Engineer: The target is a DUF3263 domain-containing protein from Ilumatobacteraceae.

Target sequence: MLSERHAAMLDFERSWWSNEEPRDQVVRARFQCSPEEYHAELAAVLADPDALGHDPLVVRRLKRLRLRARKLRIDRDATAGSGDTGPA

Starting minibinder: STLYYQFSGNVSATAREQDDDYLVRVRAKSVEIFLRLKPRLLAYTREAMPSADFLGALPKGDTYLMAFLVRRDQLDRFIAHVRSTVRRVEQ

In silico complex, binder last:
């Protein structure tokens, strides 16, 4: 069973895009942590099997978005590494 | 900073930087326009811009809202398609 905090994090992830306030501002205010701390804690929430039972749609979406973000960084690093590694 | 787009009296959008993307929120005042617009935008992302990600859609107050994550280098192309699609569905 997820803690109330972890359940609230998944509920936030389901609907954050519908709020007018910036995501990081809400994270700091609602969860009392930095965005970096929140990101790490969210990774632990997604690894918890009870998260899938709480909200399977948001859990699948978050896992897909994290894989996409990693792929995008890898593609940019590979391109930047090829272009930016000049003789100097 | 937030970019604002007005496509018609019924449809607008905002785009706000979010990490490696823009969060694009498309808002419509009419449920009929929204229901015509949404499947066309979803088809466009699937067929022509698969890097974009659909985050969801919901009613918000008296309006209807949907959101996408769109790569920074594709924002202008996405917005142009939304503008074109709005004109088409409002004819």
């Amino acid at each position: 069973m997820l803690s109330e905090r972890h359940a609230a994090m998944l509920d936030f992830e389901r609907s954050w895009w519908s709020n007018e306030e910036p995501r990081d501002q809400v994270v700091r205010a609602r969860f009392q942590c930095s965005p970096e701390e929140y990101h790490a804690e969210l990774a632990a929430v997604l690894a918890d099997p009870d998260a899938l039972g709480h909200d399977p749609l948001v859990v699948r979406r978050l896992k897909r978005l994290r894989l996409r973000a990693r792929k995008l960084r890898i593609d940019r690093d590979a391109t930047a590494g090829s272009g930016d590694t000049g003789p100097a | 900073s937030t970019l604002y787009y007005q496509f018609s009296g019924n449809v607008s959008a905002t785009a706000r930087e979010q990490d490696d993307d823009y969060l694009v929120r498309v808002r419509a005042k009419s449920v009929e326009i929204f229901l015509r617009l949404k499947p066309r935008l979803l088809a466009y992302t699937r067929e022509a811009m698969p890097s974009a990600d659909f985050l969801g859609a919901l009613p918000k107050g008296d309006t209807y809202l949907m959101a996408f994550l769109v790569r920074r280098d594709q924002l202008d192309r996405f917005i142009a398609h939304v503008r074109s699609t709005v004109r088409r569905v409002e004819q």

Analyst: All structures and binding outcomes here are computed predictions, not measurements.

Engineer: What do the binder changes L23S, F54L and G56D do?

Analyst: They are predicted to diminish binding greatly. Binder L23 rests against target W16 and W17, while F54 and G56 only graze the target. The mutant has no reliable pose, possibly because those tryptophans lose nonpolar cover.

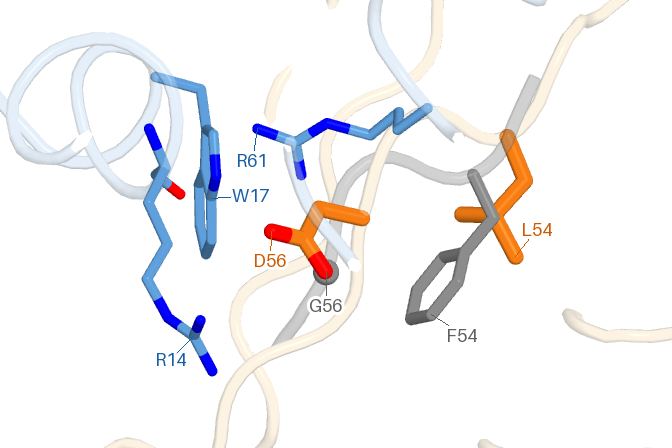
G56D and F54L overlaid on the parent's pose near target R14, W17 and R61, with old side chains gray, new ones orange and target residues blue. In every panel, a dashed line is a polar contact in that particular model; the text counts only contacts that most of the models share.

Engineer: And P50R with L69K?

Analyst: The predicted effect is neutral, so the parent stays. The old residues merely brush target R68 and L65, and neither replacement makes a lasting contact.

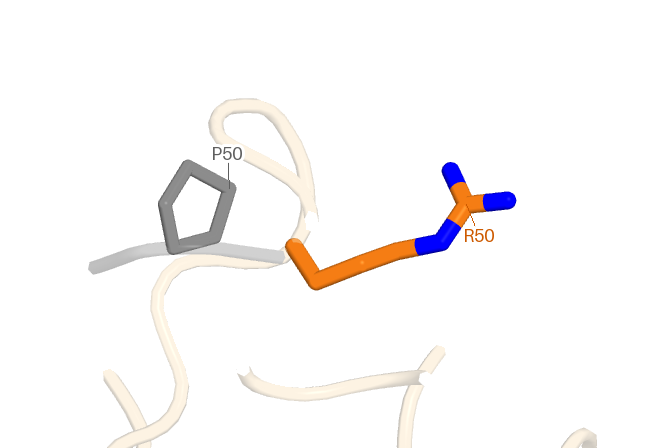
P50R, with the parent overlaid on the mutant's pose.

Engineer: What about R25M and R27W?

Analyst: That mutant ranks worse. Both arginines form salt bridges with target E20, and binder R25 also hydrogen-bonds to the target backbone from W17 to N19. Uncharged replacements cannot keep those bridges, which may explain the uncertain pose.

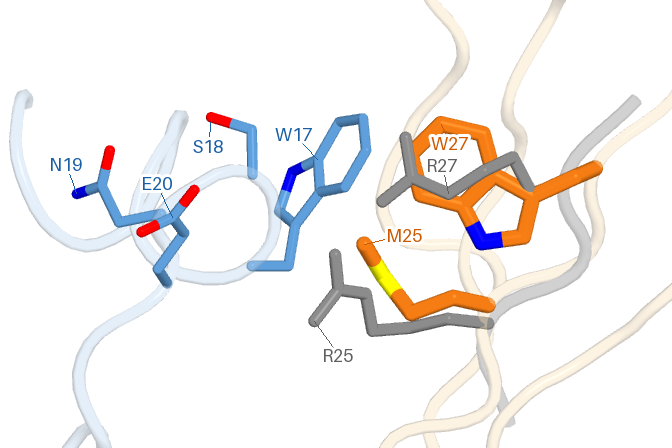
R25M and R27W near target W17, S18, N19 and E20.

Engineer: R27Y with L55D?

Analyst: The predicted effect is strongly negative, with no dependable pose. Binder position 27 loses the charge that pairs with target E20, and a carboxylate replaces a leucine lying against target W17. Either could be costly.

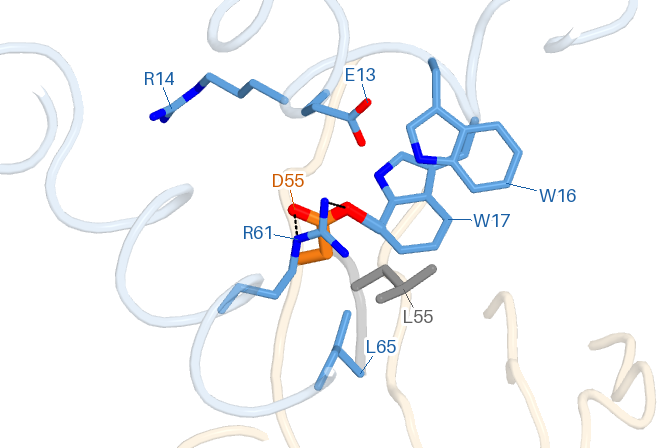
L55D near target W16, W17, R61 and L65.

Engineer: How do L65E and R71L fare?

Analyst: They rank far worse. Binder L65 covers target W17 and S18, whereas R71 hardly reaches target L72. No convincing pose emerges, plausibly because glutamate suits the tryptophan's surface poorly.

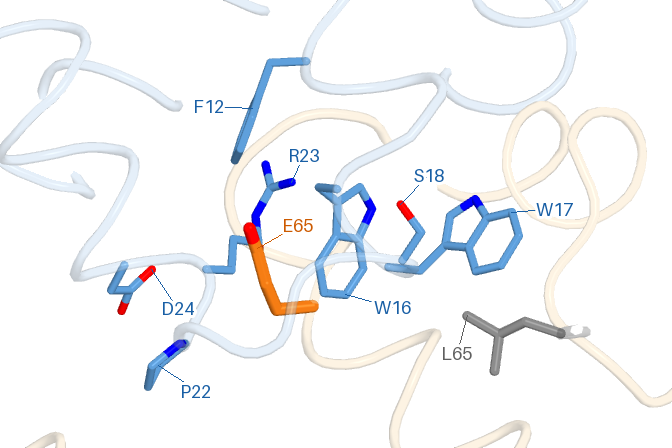
L65E overlaid on the parent's pose near target W16, W17 and S18.

Engineer: And R16K with G56I?

Analyst: Predicted binding diminishes sharply, and the pose is unresolved. Lysine may miss binder R16's hydrogen bond to the backbone of target E20, or isoleucine may crowd target W17, which glycine only skims.

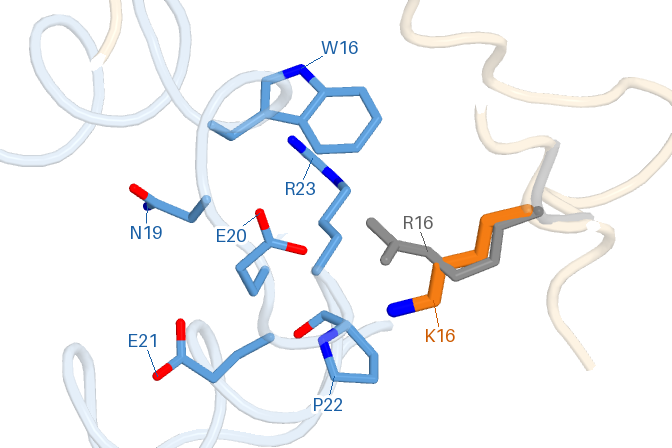
R16K overlaid on the parent's pose near target N19, E20 and E21.

Engineer: What about R25V and A67G?

Analyst: These are predicted to boost binding, making this mutant the parent. Binder position 25 trades its polar contacts for packing against target W17, while position 67 mostly withdraws from that ring. Together they may seat the tryptophan better. Binder R16's hydrogen bond shifts from target E20's backbone to N19's.

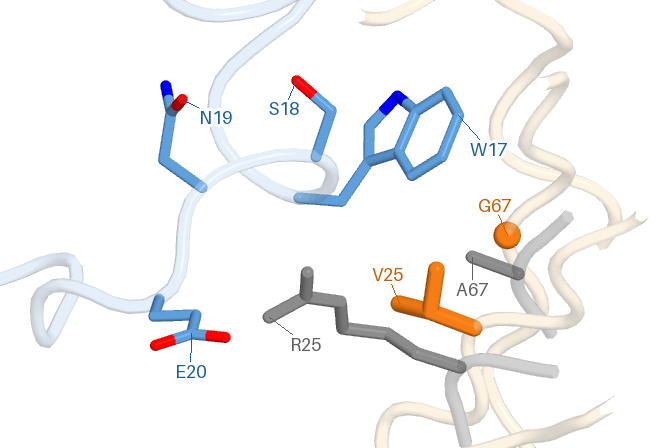
R25V and A67G near target W17, S18, N19 and E20.

Engineer: Then Q18A with V25I?

Analyst: It ranks far worse. Alanine loses binder Q18's contact with target W16, while isoleucine still meets target W17. Its extra bulk may fit poorly, but the contacts don't settle the cause.

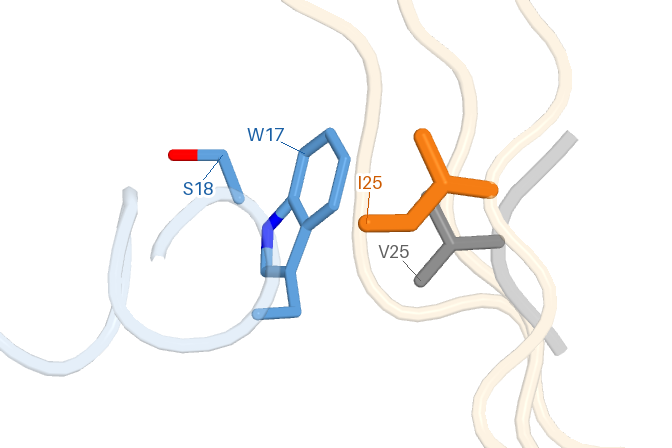
V25I near target W17 and S18.

Engineer: What happens with D53E and L55R?

Analyst: The predicted effect is negative. Binder position 53 switches its salt bridge from target R68 to R64. Position 55 still meets target W17 but loses its backbone hydrogen bond to target R61. Binder Q18 and L23 also leave target W16, perhaps outweighing gains elsewhere.

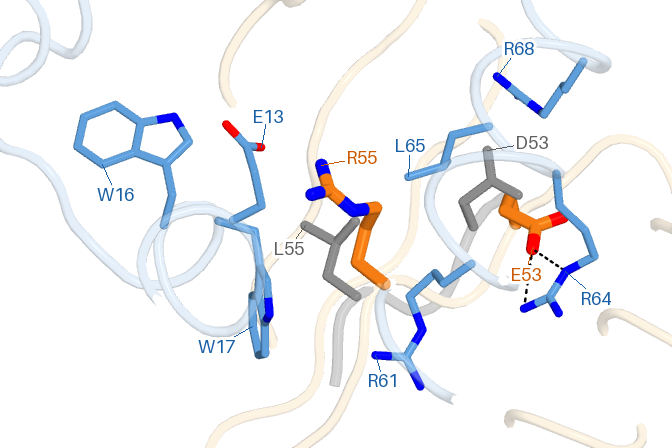
L55R and D53E near target W17, R61, R64 and R68.

Engineer: L55W with G56F?

Analyst: They are predicted to diminish binding severely. Binder L55 lies against target W17, its backbone hydrogen-bonded to target W17 and R61. The mutant finds no trustworthy pose, suggesting that two large rings overcrowd this stretch.

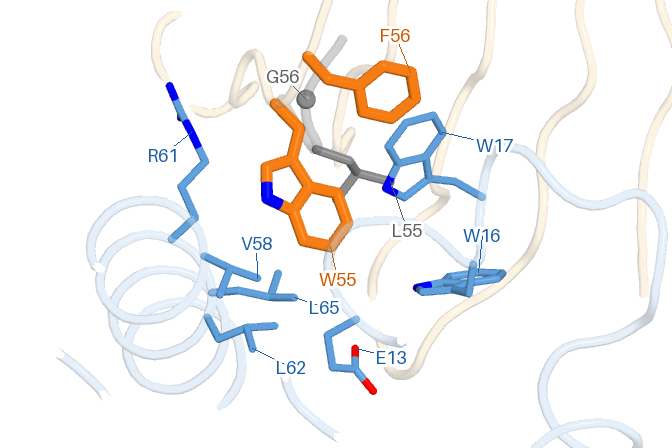
L55W and G56F near target W16, W17, R61 and L65.

Engineer: And D53K with L55Y?

Analyst: This pair ranks worse. Tyrosine adds packing against target W16 and L65, but the backbone bond to target R61 disappears. Lysine forfeits the salt bridge to target R68, and nearby arginines may repel it.

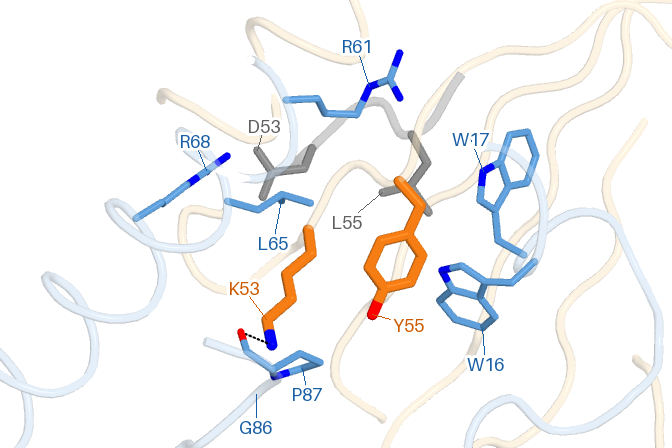
L55Y and D53K near target W16, W17, R61, L65 and R68.

Engineer: How about D53E with M66V?

Analyst: The predicted effect is positive, and both enter the parent. Glutamate again bridges to target R64 instead of R68, now also lying against target R61. Binder position 66 only grazes target W17 either way, and binder L69 gains contact with target L65. Neither change can take sole credit.

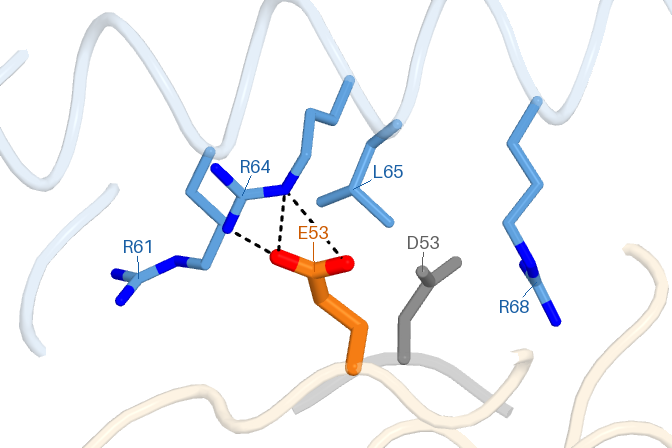
D53E near target R61, R64, L65 and R68.

Engineer: V25L and L65F?

Analyst: They are predicted to diminish binding. Both larger residues still touch target W17, but binder E53 loses target R61 and binder L69 loses target L65. Added bulk around the tryptophan may displace the sheet.

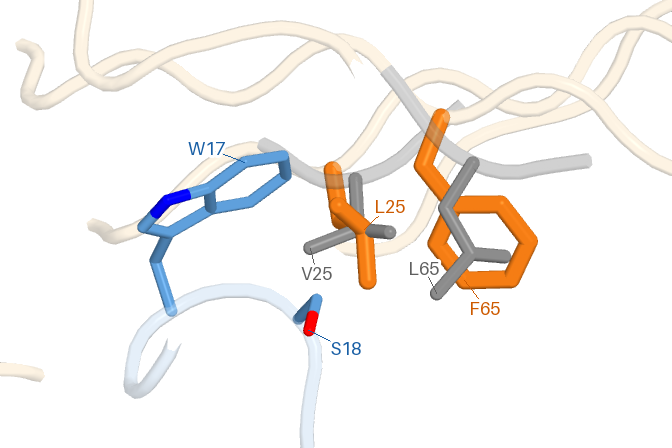
L65F and V25L near target W17 and S18.

Engineer: What do E53Y, L55H and R71L do together?

Analyst: They are predicted to boost binding and are carried forward. Tyrosine gives up the salt bridge but lies along target R61, R64, L65 and R68, hydrogen-bonding to R61's backbone. Histidine reaches target W16 as well as W17. Leucine removes a positive charge near target R68 and meets target L72. Broader packing and less repulsion could both contribute.

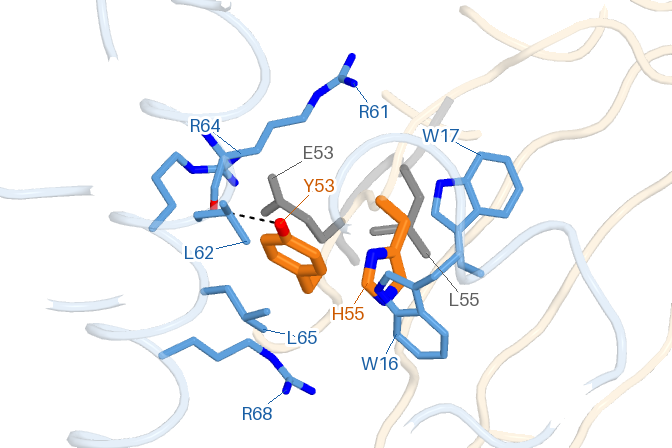
E53Y and L55H near target W16, W17, R61, L65 and R68.

Engineer: And L42V with F54H?

Analyst: That ranks about level with the parent, which stays. Binder position 42 has no stable target contact either way, and histidine loosens position 54's contact with target R61, apparently at little cost.

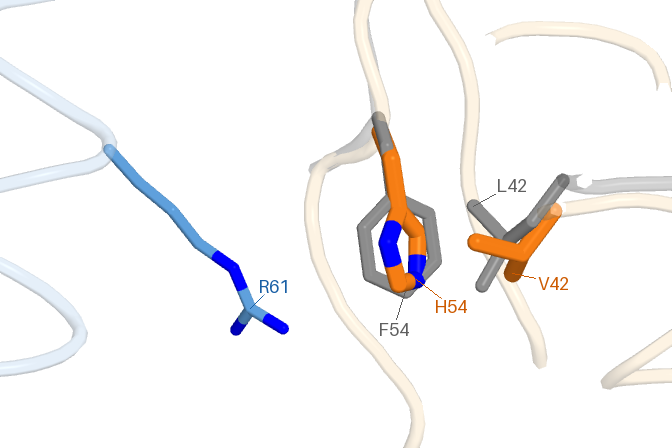
F54H and L42V, shown with target R61.

Engineer: What about Q18D, Y53E and L71R?

Analyst: The predicted effect is strongly negative. Glutamate regains the bridge to target R64 but loses tyrosine's contacts with target R61 and R68. Binder positions 18 and 55 both let go of target W16. Arginine still meets target L72, though its charge may be unwelcome there.

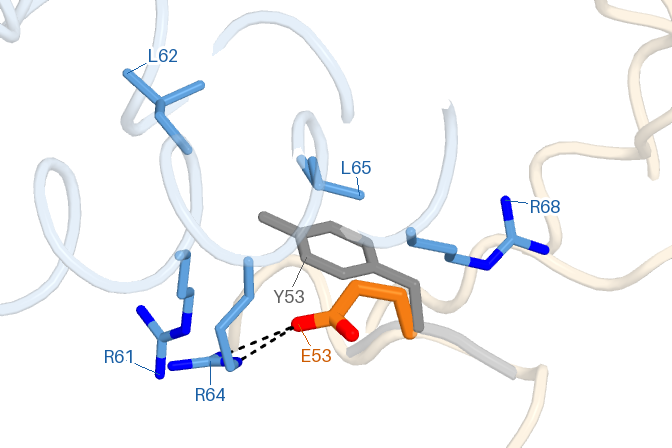
Y53E near target R61, R64, L65 and R68.

Engineer: And T2R, Q18D and F54H?

Analyst: This mutant ranks better and becomes the parent. Binder position 2, previously unengaged, forms a salt bridge with target E20. That may outweigh position 18 leaving target W16, position 54 loosening from target R61, and binder R16 losing its bond to target E20, though T2R is not tested alone.

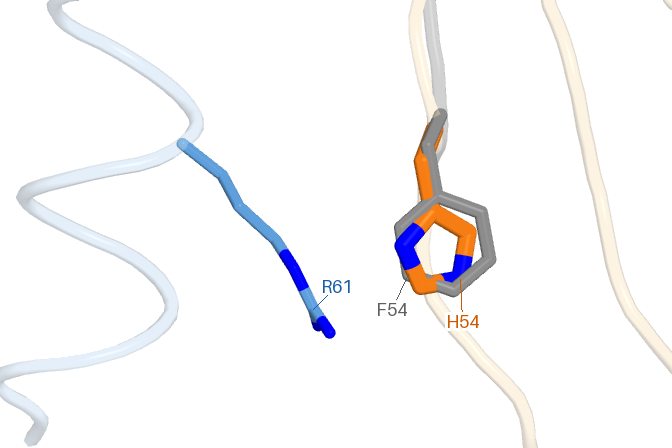
F54H near target R61.

Engineer: What of S51R, G56I and L65Y?

Analyst: Predicted binding diminishes greatly. In the parent, binder S51's backbone hydrogen-bonds to target R68, G56 skims target W17 and R61, and binder L65 covers target W17 and S18. All three grow, so crowding might explain the lack of a credible pose.

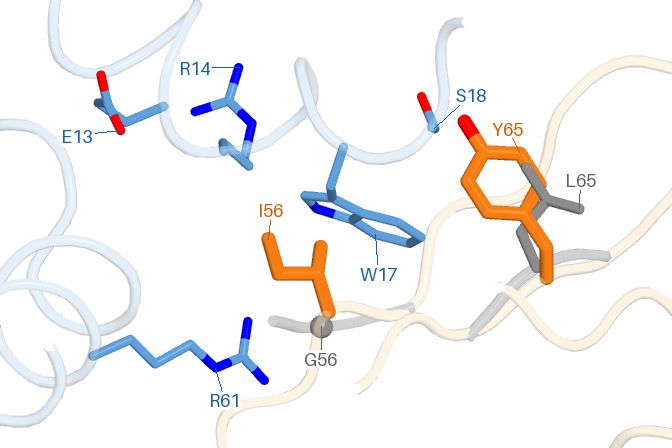
G56I and L65Y overlaid on the parent's pose near target W17, S18 and R61.

Engineer: Which design ranks best overall?

Analyst: The one carrying T2R, Q18D, R25V, D53Y, F54H, L55H, M66V, A67G and R71L. It ranks far better than the start, with a confidently predicted interface.

Final sequence: SRLYYQFSGNVSATAREDDDDYLVVVRAKSVEIFLRLKPRLLAYTREAMPSAYHHGALPKGDTYLVGFLVLRDQLDRFIAHVRSTVRRVEQ

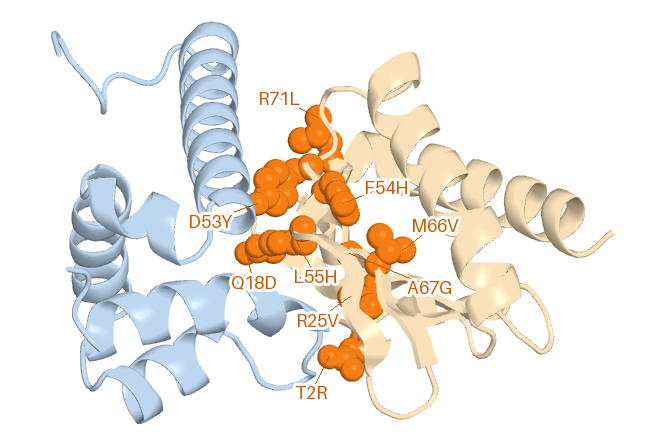
The final complex, with the target pale blue, the binder pale orange and side chains differing from the start as orange spheres.

Engineer: So what does this target want from a binder?

Analyst: The predictions favor a nonpolar seat for target W17, built from binder L23, V25, L58 and L65, with G67 alongside and H55 spanning target W16 and W17. Along the target's arginine-rich helix, they favor tyrosine at binder position 53, leucine at 71, and backbone hydrogen bonds from 51 and 55. Around the rim, complementary charges pair binder R2, D20 and D21 with target E20, R76 and R68, respectively.

They disfavor replacing binder G56, enlarging V25 or binder L65, placing charge at 55 or 65, or putting serine at 23 or lysine at 53. Every mutant combines changes, so these preferences for individual positions remain inferences.